Scientist: Which surface of the target, a universal stress protein from Actinomycetes, does this nanobody cover?

Colleague: One face of a helix, with acidic and hydrophobic side chains, and a neighboring strand. All structures and outcomes here are computed, and none has been measured.

Scientist: The target sequence is MTVAVAYDAKPEGRAAVEAALEWAGLHETSVVVLHVEETGRAGTAGVAATPAAVRAVETQIETIAASRLGQPAPTWSVVSSTAAGDVASILLQLAAKSGAELLVVGSRRRSEIGKFFLGRVAQRVLLDSPVPVLVVKTE

The starting nanobody, numbered sequentially rather than by an antibody scheme, is EVQLVESGGGQVETGGSLRLSCQASGSISGIYFMAWFRQRPGKEREFVATIIISSGGTTYGSSVKGRFTISRDNAKSTVYLQMNSLKPEDTAVYYCYAYALFNHSWGQGTQVTVSS

The two are predicted to dock like this:
Amino acid sequence: MTVAVAYDAKPEGRAAVEAALEWAGLHETSVVVLHVEETGRAGTAGVAATPAAVRAVETQIETIAASRLGQPAPTWSVVSSTAAGDVASILLQLAAKSGAELLVVGSRRRSEIGKFFLGRVAQRVLLDSPVPVLVVKTE
Amino acid sequence: EVQLVESGGGQVETGGSLRLSCQASGSISGIYFMAWFRQRPGKEREFVATIIISSGGTTYGSSVKGRFTISRDNAKSTVYLQMNSLKPEDTAVYYCYAYALFNHSWGQGTQVTVSS
Repeated sequence: MTVAVAYDAKPEGRAAVEAALEWAGLHETSVVVLHVEETGRAGTAGVAATPAAVRAVETQIETIAASRLGQPAPTWSVVSSTAAGDVASILLQLAAKSGAELLVVGSRRRSEIGKFFLGRVAQRVLLDSPVPVLVVKTE
Repeated sequence: EVQLVESGGGQVETGGSLRLSCQASGSISGIYFMAWFRQRPGKEREFVATIIISSGGTTYGSSVKGRFTISRDNAKSTVYLQMNSLKPEDTAVYYCYAYALFNHSWGQGTQVTVSS
């Protein structure tokens, strides 16, 4: 059983990883961290990232996991890929390939309107995900 | 802080039903999901059921799937566990859990005893 989480280096991405690690530790499952790099070249879409790119993300996830002192550390891994335009499609494809039963995404609340707004990728994930989606909001 | 108070535990015969309640109070607006766990005699705490507060999406442990139902009443800040077709193996202390970003809370537990 696996929890997938969409990650970038923004506060909402880091919060999503924290929530995914908590869920996985609690449910005794593993985490797959999905990182998608947007490119303008269709020939590189869906191509696995280099080992160096994967390692850079792993270092960031290690920092987040280490901050959860006193908690069991669930098994986690990073999958990084490229997309030409449709990041949401690649995220959903990677989540499905991992066998994930939950997809975690982050979003930042828009204070001007007092309402929660999803980014374009998160909206597509919510509409198209075949599994439950946990949306983690940050201010 | 989030405080959790469980209720509804007790004794019931095999095949019977019970409904547990967990009421959340305090800083409850940030709760993302709530769950039930149980600790059977001599065993480690194990997962029973989870509900995502915003969507109502649920996940169940394999030993209770089909017999137990987790639900919520957001107006009362309360999560329920309906336990049907109870077996002696369901005898345990049942704990409520809540996750709010970077923080979590456990209830004190409620005893459920299923007699033959």

Binder S29 in CDR1 and S54 in CDR2 make no lasting target contact. Which is predicted to bind more tightly, the starting design or the S29→D + S54→Q mutant?

Colleague: The mutant, which becomes the working design. D29 still makes no steady contact, and Q54 only grazes target V135 and K137, so the contacts don't explain the gain.

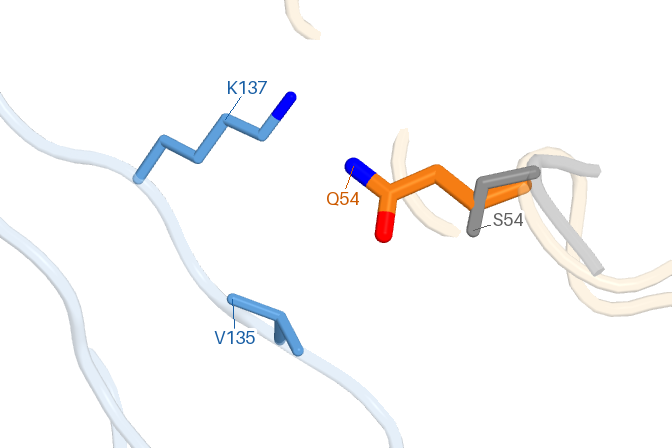
S54→Q near target V135 and K137, with the old side chain gray, the new one orange and target residues blue. These views use one predicted model apiece and draw its polar contacts as dashes; a bond that most other predictions lack is treated as absent in the text.

Scientist: Binder F33 in CDR1 rests on target W23 and L26, and F102 in CDR3 on target A15 and E18. Does F33→W + F102→W damage binding?

Colleague: No, predicted binding improves, and both replacements carry forward. W33 covers target A19, E22, W23 and L134, while W102 lies against E18 and makes a backbone hydrogen bond to it. The larger rings may bury more surface, but either could be responsible.

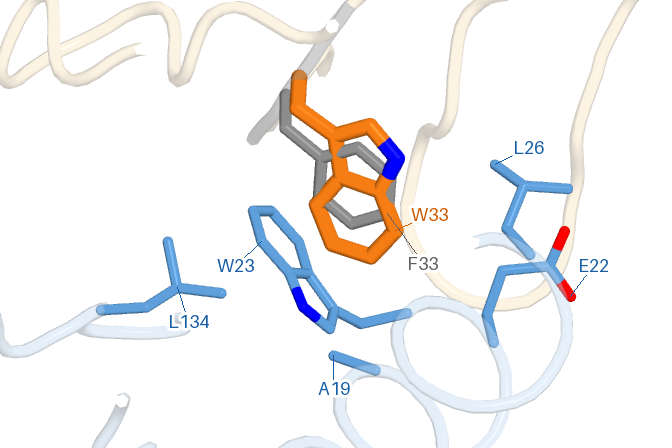
F33→W with target A19, E22, W23, L26 and L134.

Scientist: Starting from those tryptophans and their contacts, would W33→F + W102→G outcompete the working design?

Colleague: No, it is predicted to lose. F33 returns to target W23 and L26, and G102 hardly reaches E18. Binder Y99 also loses target E18, and binder L101 loses target V136. Glycine may loosen CDR3, though this pair cannot settle the blame.

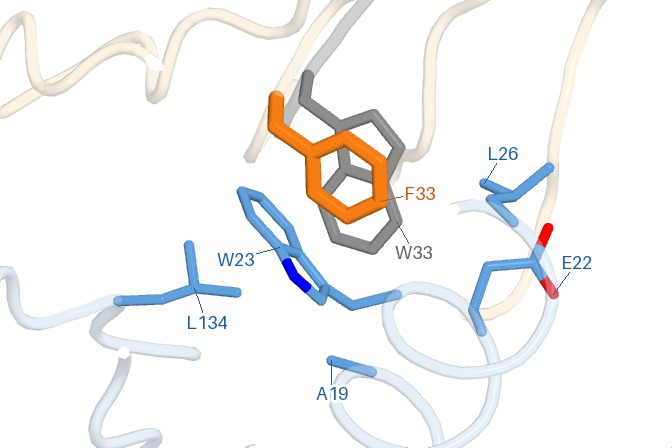
W33→F with target A19, E22, W23, L26 and L134.

Scientist: Y99 in CDR3 sits against target E18, A19 and E22, hydrogen-bonding to E18. Should I expect Y99→F to boost binding?

Colleague: No, expect a steep decline. F99 keeps A19 and E22 but loses E18. Binder W102 and H104 also lose their hydrogen bonds, to target E18 and E22 respectively. Only a hydroxyl is removed, so it probably helps hold the loop against these glutamates.

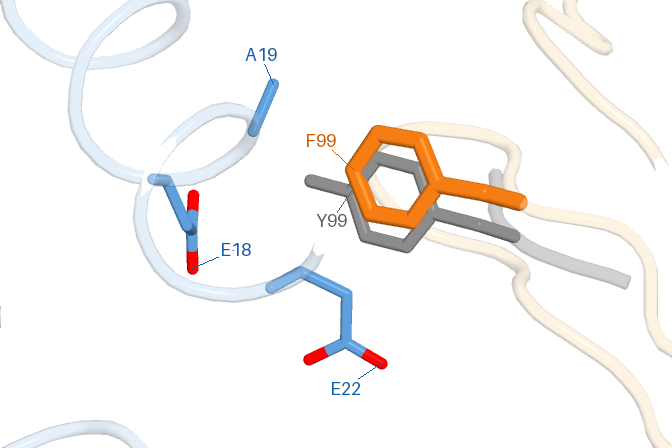
Y99→F with target E18, A19 and E22.

Scientist: Y97, also in CDR3, hydrogen-bonds to target E22 and leans on E22 and L26. How does Y97→Q compare with the working design?

Colleague: The working design is predicted to bind far more tightly. Q97 only brushes L26, and binder Y99 and L101 lose target E18 and A15 respectively. Glutamine can donate hydrogen bonds, but apparently lacks tyrosine's reach and flat surface.

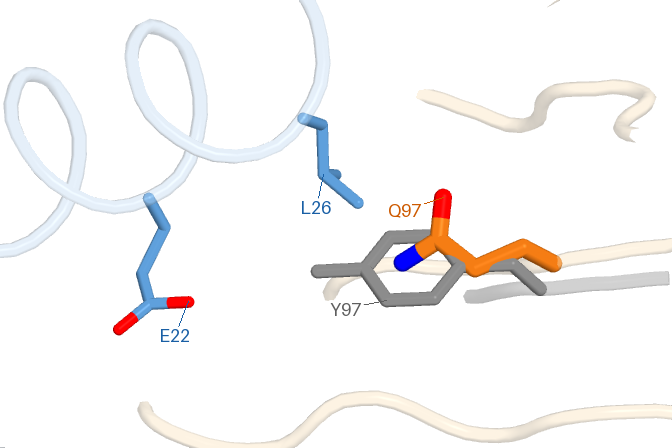
Y97→Q with target E22 and L26.

Scientist: Take Y97 again, on target E22 and L26, with W102, on target E18. Is Y97→K + W102→M harmful?

Colleague: Yes, predicted binding suffers badly. The mutant has no reliable docked position, so its contacts can't be read. Trading two rings for flexible chains may remove too much shape.

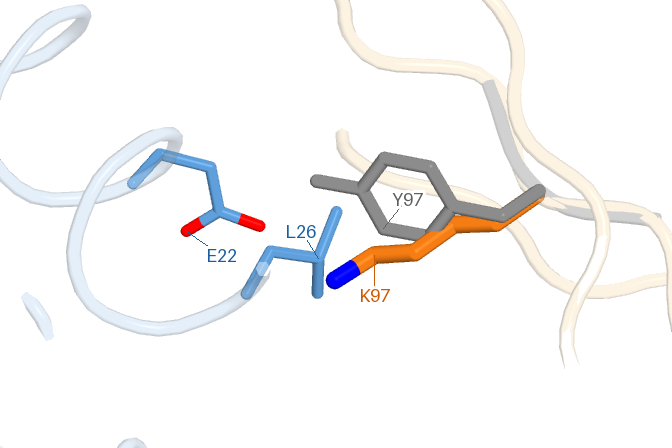
Y97→K laid onto the earlier design's pose, with target E22 and L26.

Scientist: Would changing only that tryptophan on target E18, W102→F, beat the working design?

Colleague: No, it would plausibly lose. F102 contacts target A15 and E18 without the backbone hydrogen bond, and binder Y99 no longer nestles against E18. The larger ring seems to seat this part of CDR3 better.

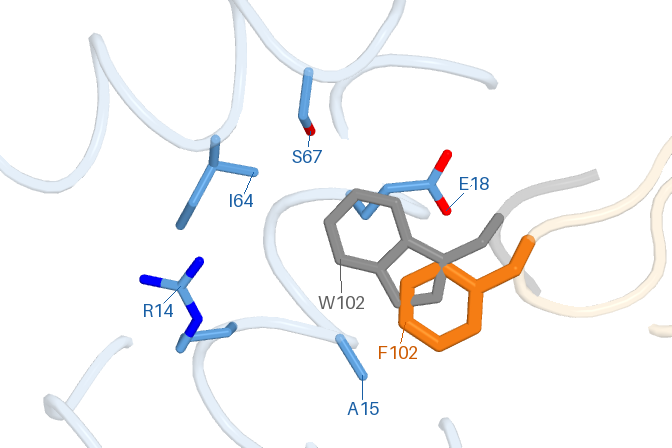
W102→F with target R14, A15 and E18.

Scientist: Binder Y99 and W102 both hydrogen-bond to target E18. Is a boost likely from Y99→E + W102→K?

Colleague: No, expect a large drop, with no dependable model of the complex. Two rings disappear, and E99 would bring negative charge near target E18 and E22. Either change might be enough.

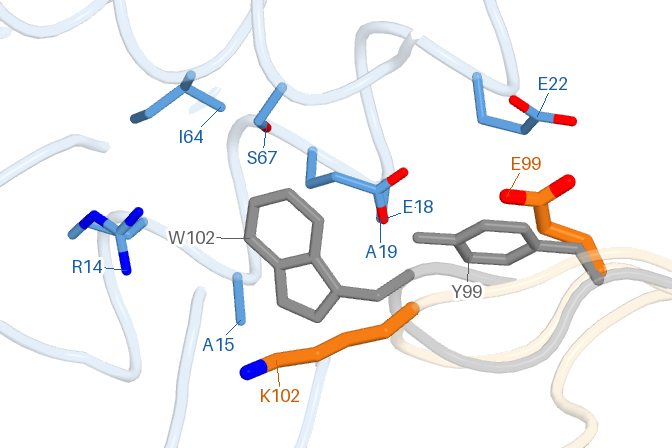
Y99→E + W102→K laid onto the earlier design's pose, with target A15, E18, A19 and E22.

Scientist: Binder W33 still covers target A19, E22, W23 and L134. Which binds more tightly, the working design or W33→F alone?

Colleague: The mutant is predicted to, and it becomes the working design. F33 settles on target W23 and L26, and binder Y99 gains a hydrogen bond to the backbone of target A19, perhaps because the smaller ring leaves room. This suggests that W102 drove the gain of the double tryptophan mutant, and G102 the loss with W33→F + W102→G.

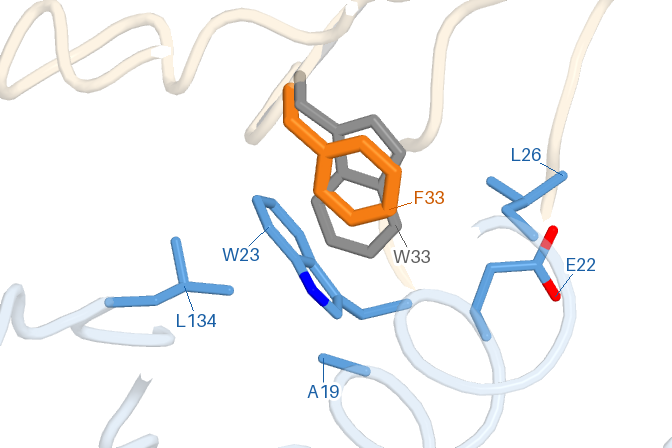
W33→F with target A19, E22, W23, L26 and L134.

Scientist: Binder Y97 retains its hydrogen bond to target E22 and its contact with L26. Does Y97→W hurt?

Colleague: Yes, predicted binding falls sharply. W97 still presses on both residues, and binder F47 and T50 gain contact with L26, but the hydrogen bond is gone. A ring evidently needs a well-placed donor here.

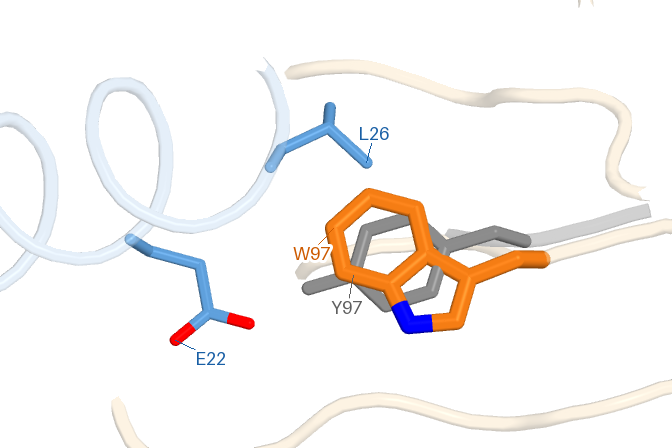
Y97→W with target E22 and L26.

Scientist: Y32 in CDR1 lies on target L134 and V136 and hydrogen-bonds to the K137 backbone. Changing it along with Y97, on target E22 and L26, would Y32→R + Y97→W outcompete the working design?

Colleague: No, it is predicted to lose heavily, and no trustworthy binding arrangement emerges. Y97→W is already costly alone, so this says little about arginine.

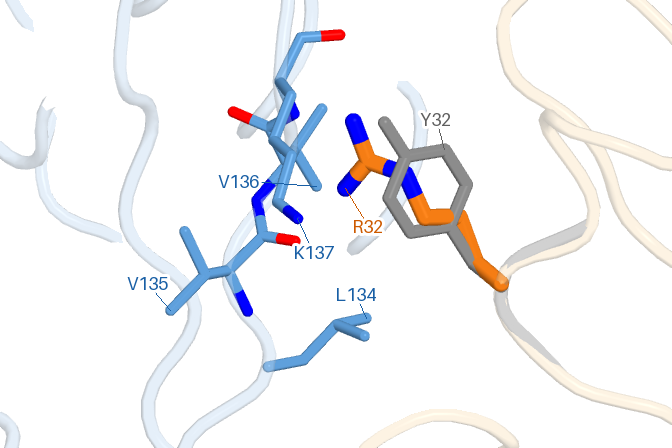
Y32→R laid onto the earlier design's pose, with target L134, V135, V136 and K137.

Scientist: T59 in CDR2 just skims target W23 and H27, while Y97 holds target E22 and L26. Should I expect a boost from T59→Y + Y97→K?

Colleague: No, expect a severe decline. Y59 meets H27, but K97 finds no stable contact, despite the nearby acid. Binder Y32 and Y99 lose their hydrogen bonds to target K137 and E18 respectively. Given the other mutants, losing Y97 is the likelier cause, though Y59 isn't tested alone.

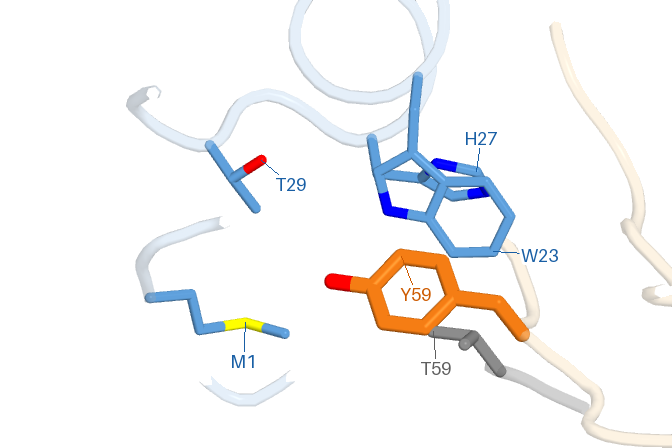
T59→Y with target W23 and H27.

Scientist: Binder F33 touches target W23 and L26, and W102 touches target E18. How does F33→S + W102→R compare with the working design?

Colleague: Its predicted binding is far weaker, and its placement is uncertain. Serine would leave a hydrophobic patch uncovered, and arginine may not substitute for the ring, but their effects can't be separated.

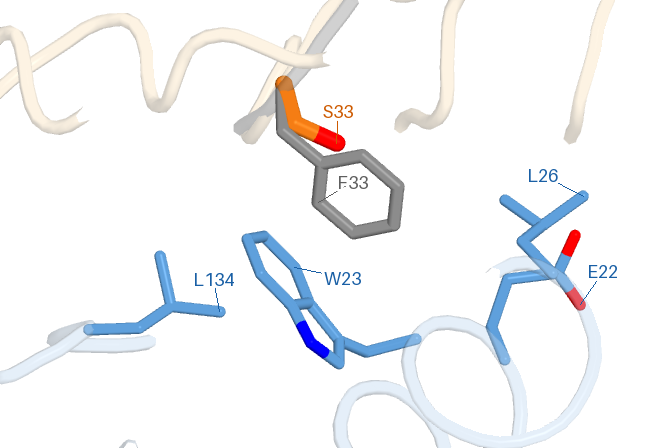
F33→S laid onto the earlier design's pose, with target E22, W23, L26 and L134.

Scientist: Binder Y32 hydrogen-bonds to the target backbone at K137, and Y99 to target E18 and the A19 backbone. Does Y32→F + Y99→F damage binding?

Colleague: Yes, greatly in the prediction, which cannot place the binder with confidence. Losing the Y99 hydroxyl could account for that, so the value of the Y32 hydroxyl stays open.

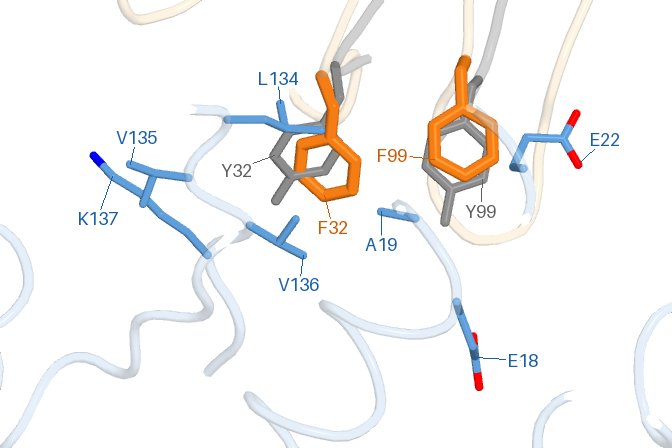
Y32→F + Y99→F with target E18, A19, E22, L134, V136 and K137.

Scientist: Back at binder F33, on target W23 and L26, would F33→Y win out over the working design?

Colleague: No, it is predicted to lose by a wide margin, with no convincing docked structure. Without contacts I can only infer that a hydroxyl fits poorly in this hydrophobic spot. Size alone is an unlikely reason, since tryptophan does dock.

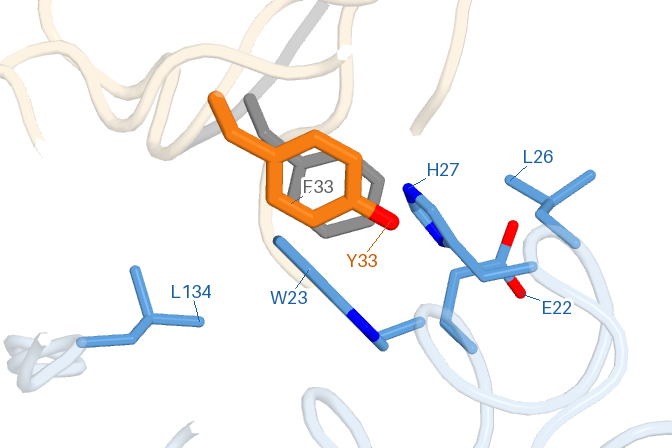
F33→Y with target E22, W23, L26, H27 and L134.

Scientist: L101 in CDR3 touches target A15 and V136, and W102 lies on target E18. Should L101→N + W102→G strengthen binding?

Colleague: No, expect a decline. N101 has no persistent contact, G102 scarcely meets E18, and binder Y99 loses its hydrogen bonds to target E18 and A19. This resembles the earlier glycine mutant, so asparagine's share is unclear.

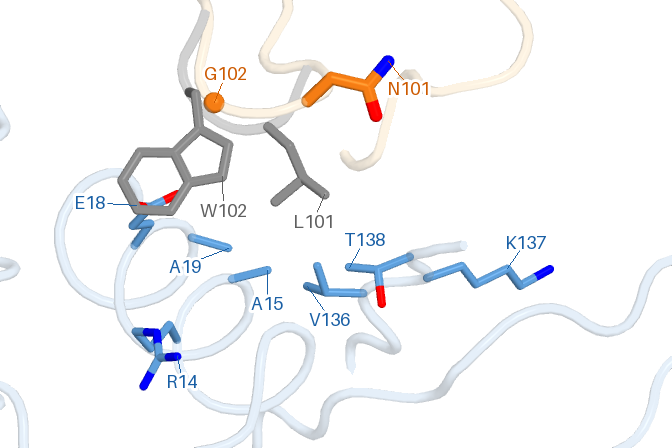
L101→N + W102→G with target R14, A15, E18, A19 and V136.

Scientist: With F33 present, binder Y99 hydrogen-bonds to both target E18 and the A19 backbone. Which binds more tightly in this setting, Y99→F or the working design?

Colleague: The working design, by a large predicted margin. F99 stays on target A19 and E22 but loses both bonds. The hydroxyl appears important with either F33 or W33.

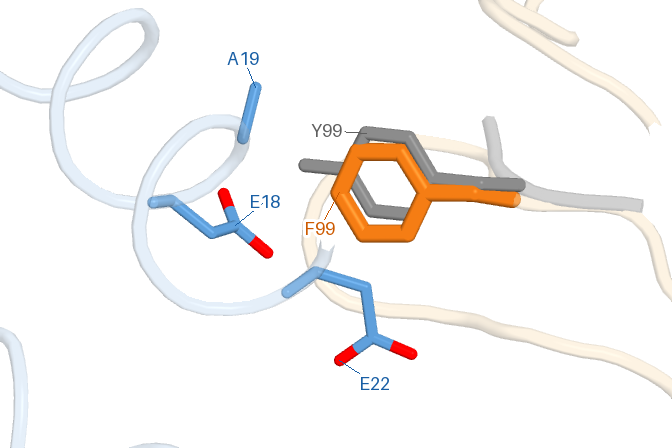
Y99→F with target E18, A19 and E22.

Scientist: G57 in CDR2 has no regular contact with the target. Does G57→F impair binding?

Colleague: No, predicted binding improves, and the replacement is kept. F57 lies against target W23 and P132, probably burying hydrophobic surface that glycine leaves open.

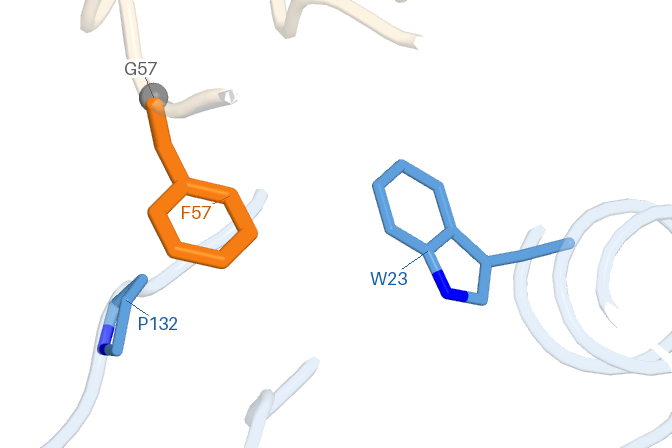
G57→F with target W23 and P132.

Scientist: Which design is best overall?

Colleague: That one, carrying S29→D + S54→Q + G57→F + F102→W. It is predicted to bind far better than the start, with a confidently modelled interface. Its sequence is EVQLVESGGGQVETGGSLRLSCQASGSIDGIYFMAWFRQRPGKEREFVATIIIQSGFTTYGSSVKGRFTISRDNAKSTVYLQMNSLKPEDTAVYYCYAYALWNHSWGQGTQVTVSS

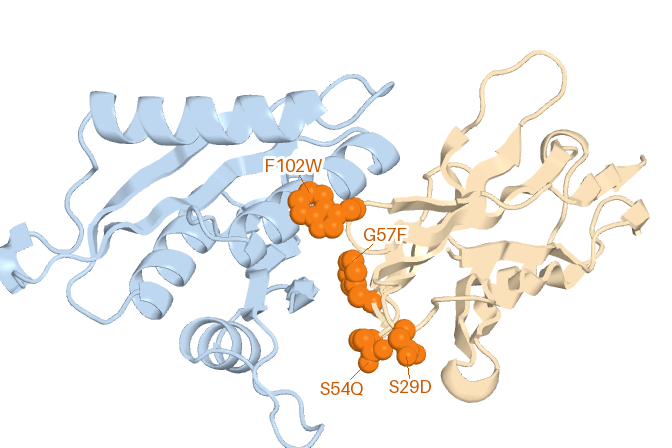
The final complex, with the target pale blue, the binder pale orange and side chains that differ from the start as orange spheres.

Scientist: So what does this target want from a binder?

Colleague: The predictions favor aromatic side chains along the helix, with hydroxyls by its glutamates. Binder Y97 should stay tyrosine, covering target L26 and hydrogen-bonding to E22, which binder H104 also engages. Y99 is favored over phenylalanine too, although the final model shows it packing on target E18, A19 and E22 without its earlier hydrogen bonds. Position 102 prefers tryptophan, over target R14, A15 and E18.

Around target W23, phenylalanine is favored at binder positions 33 and 57. Binder F37, F47, T50, I52 and T59 complete the cover of target W23, L26 and H27, while binder Y32 holds the strand and L101 touches target A15, though none of these is tested alone.

The predictions argue against removing either CDR3 tyrosine's hydroxyl, adding one at position 33, or shrinking W102. Every mutant that trades an interface ring for a charged side chain also fares badly, though each carries a second replacement.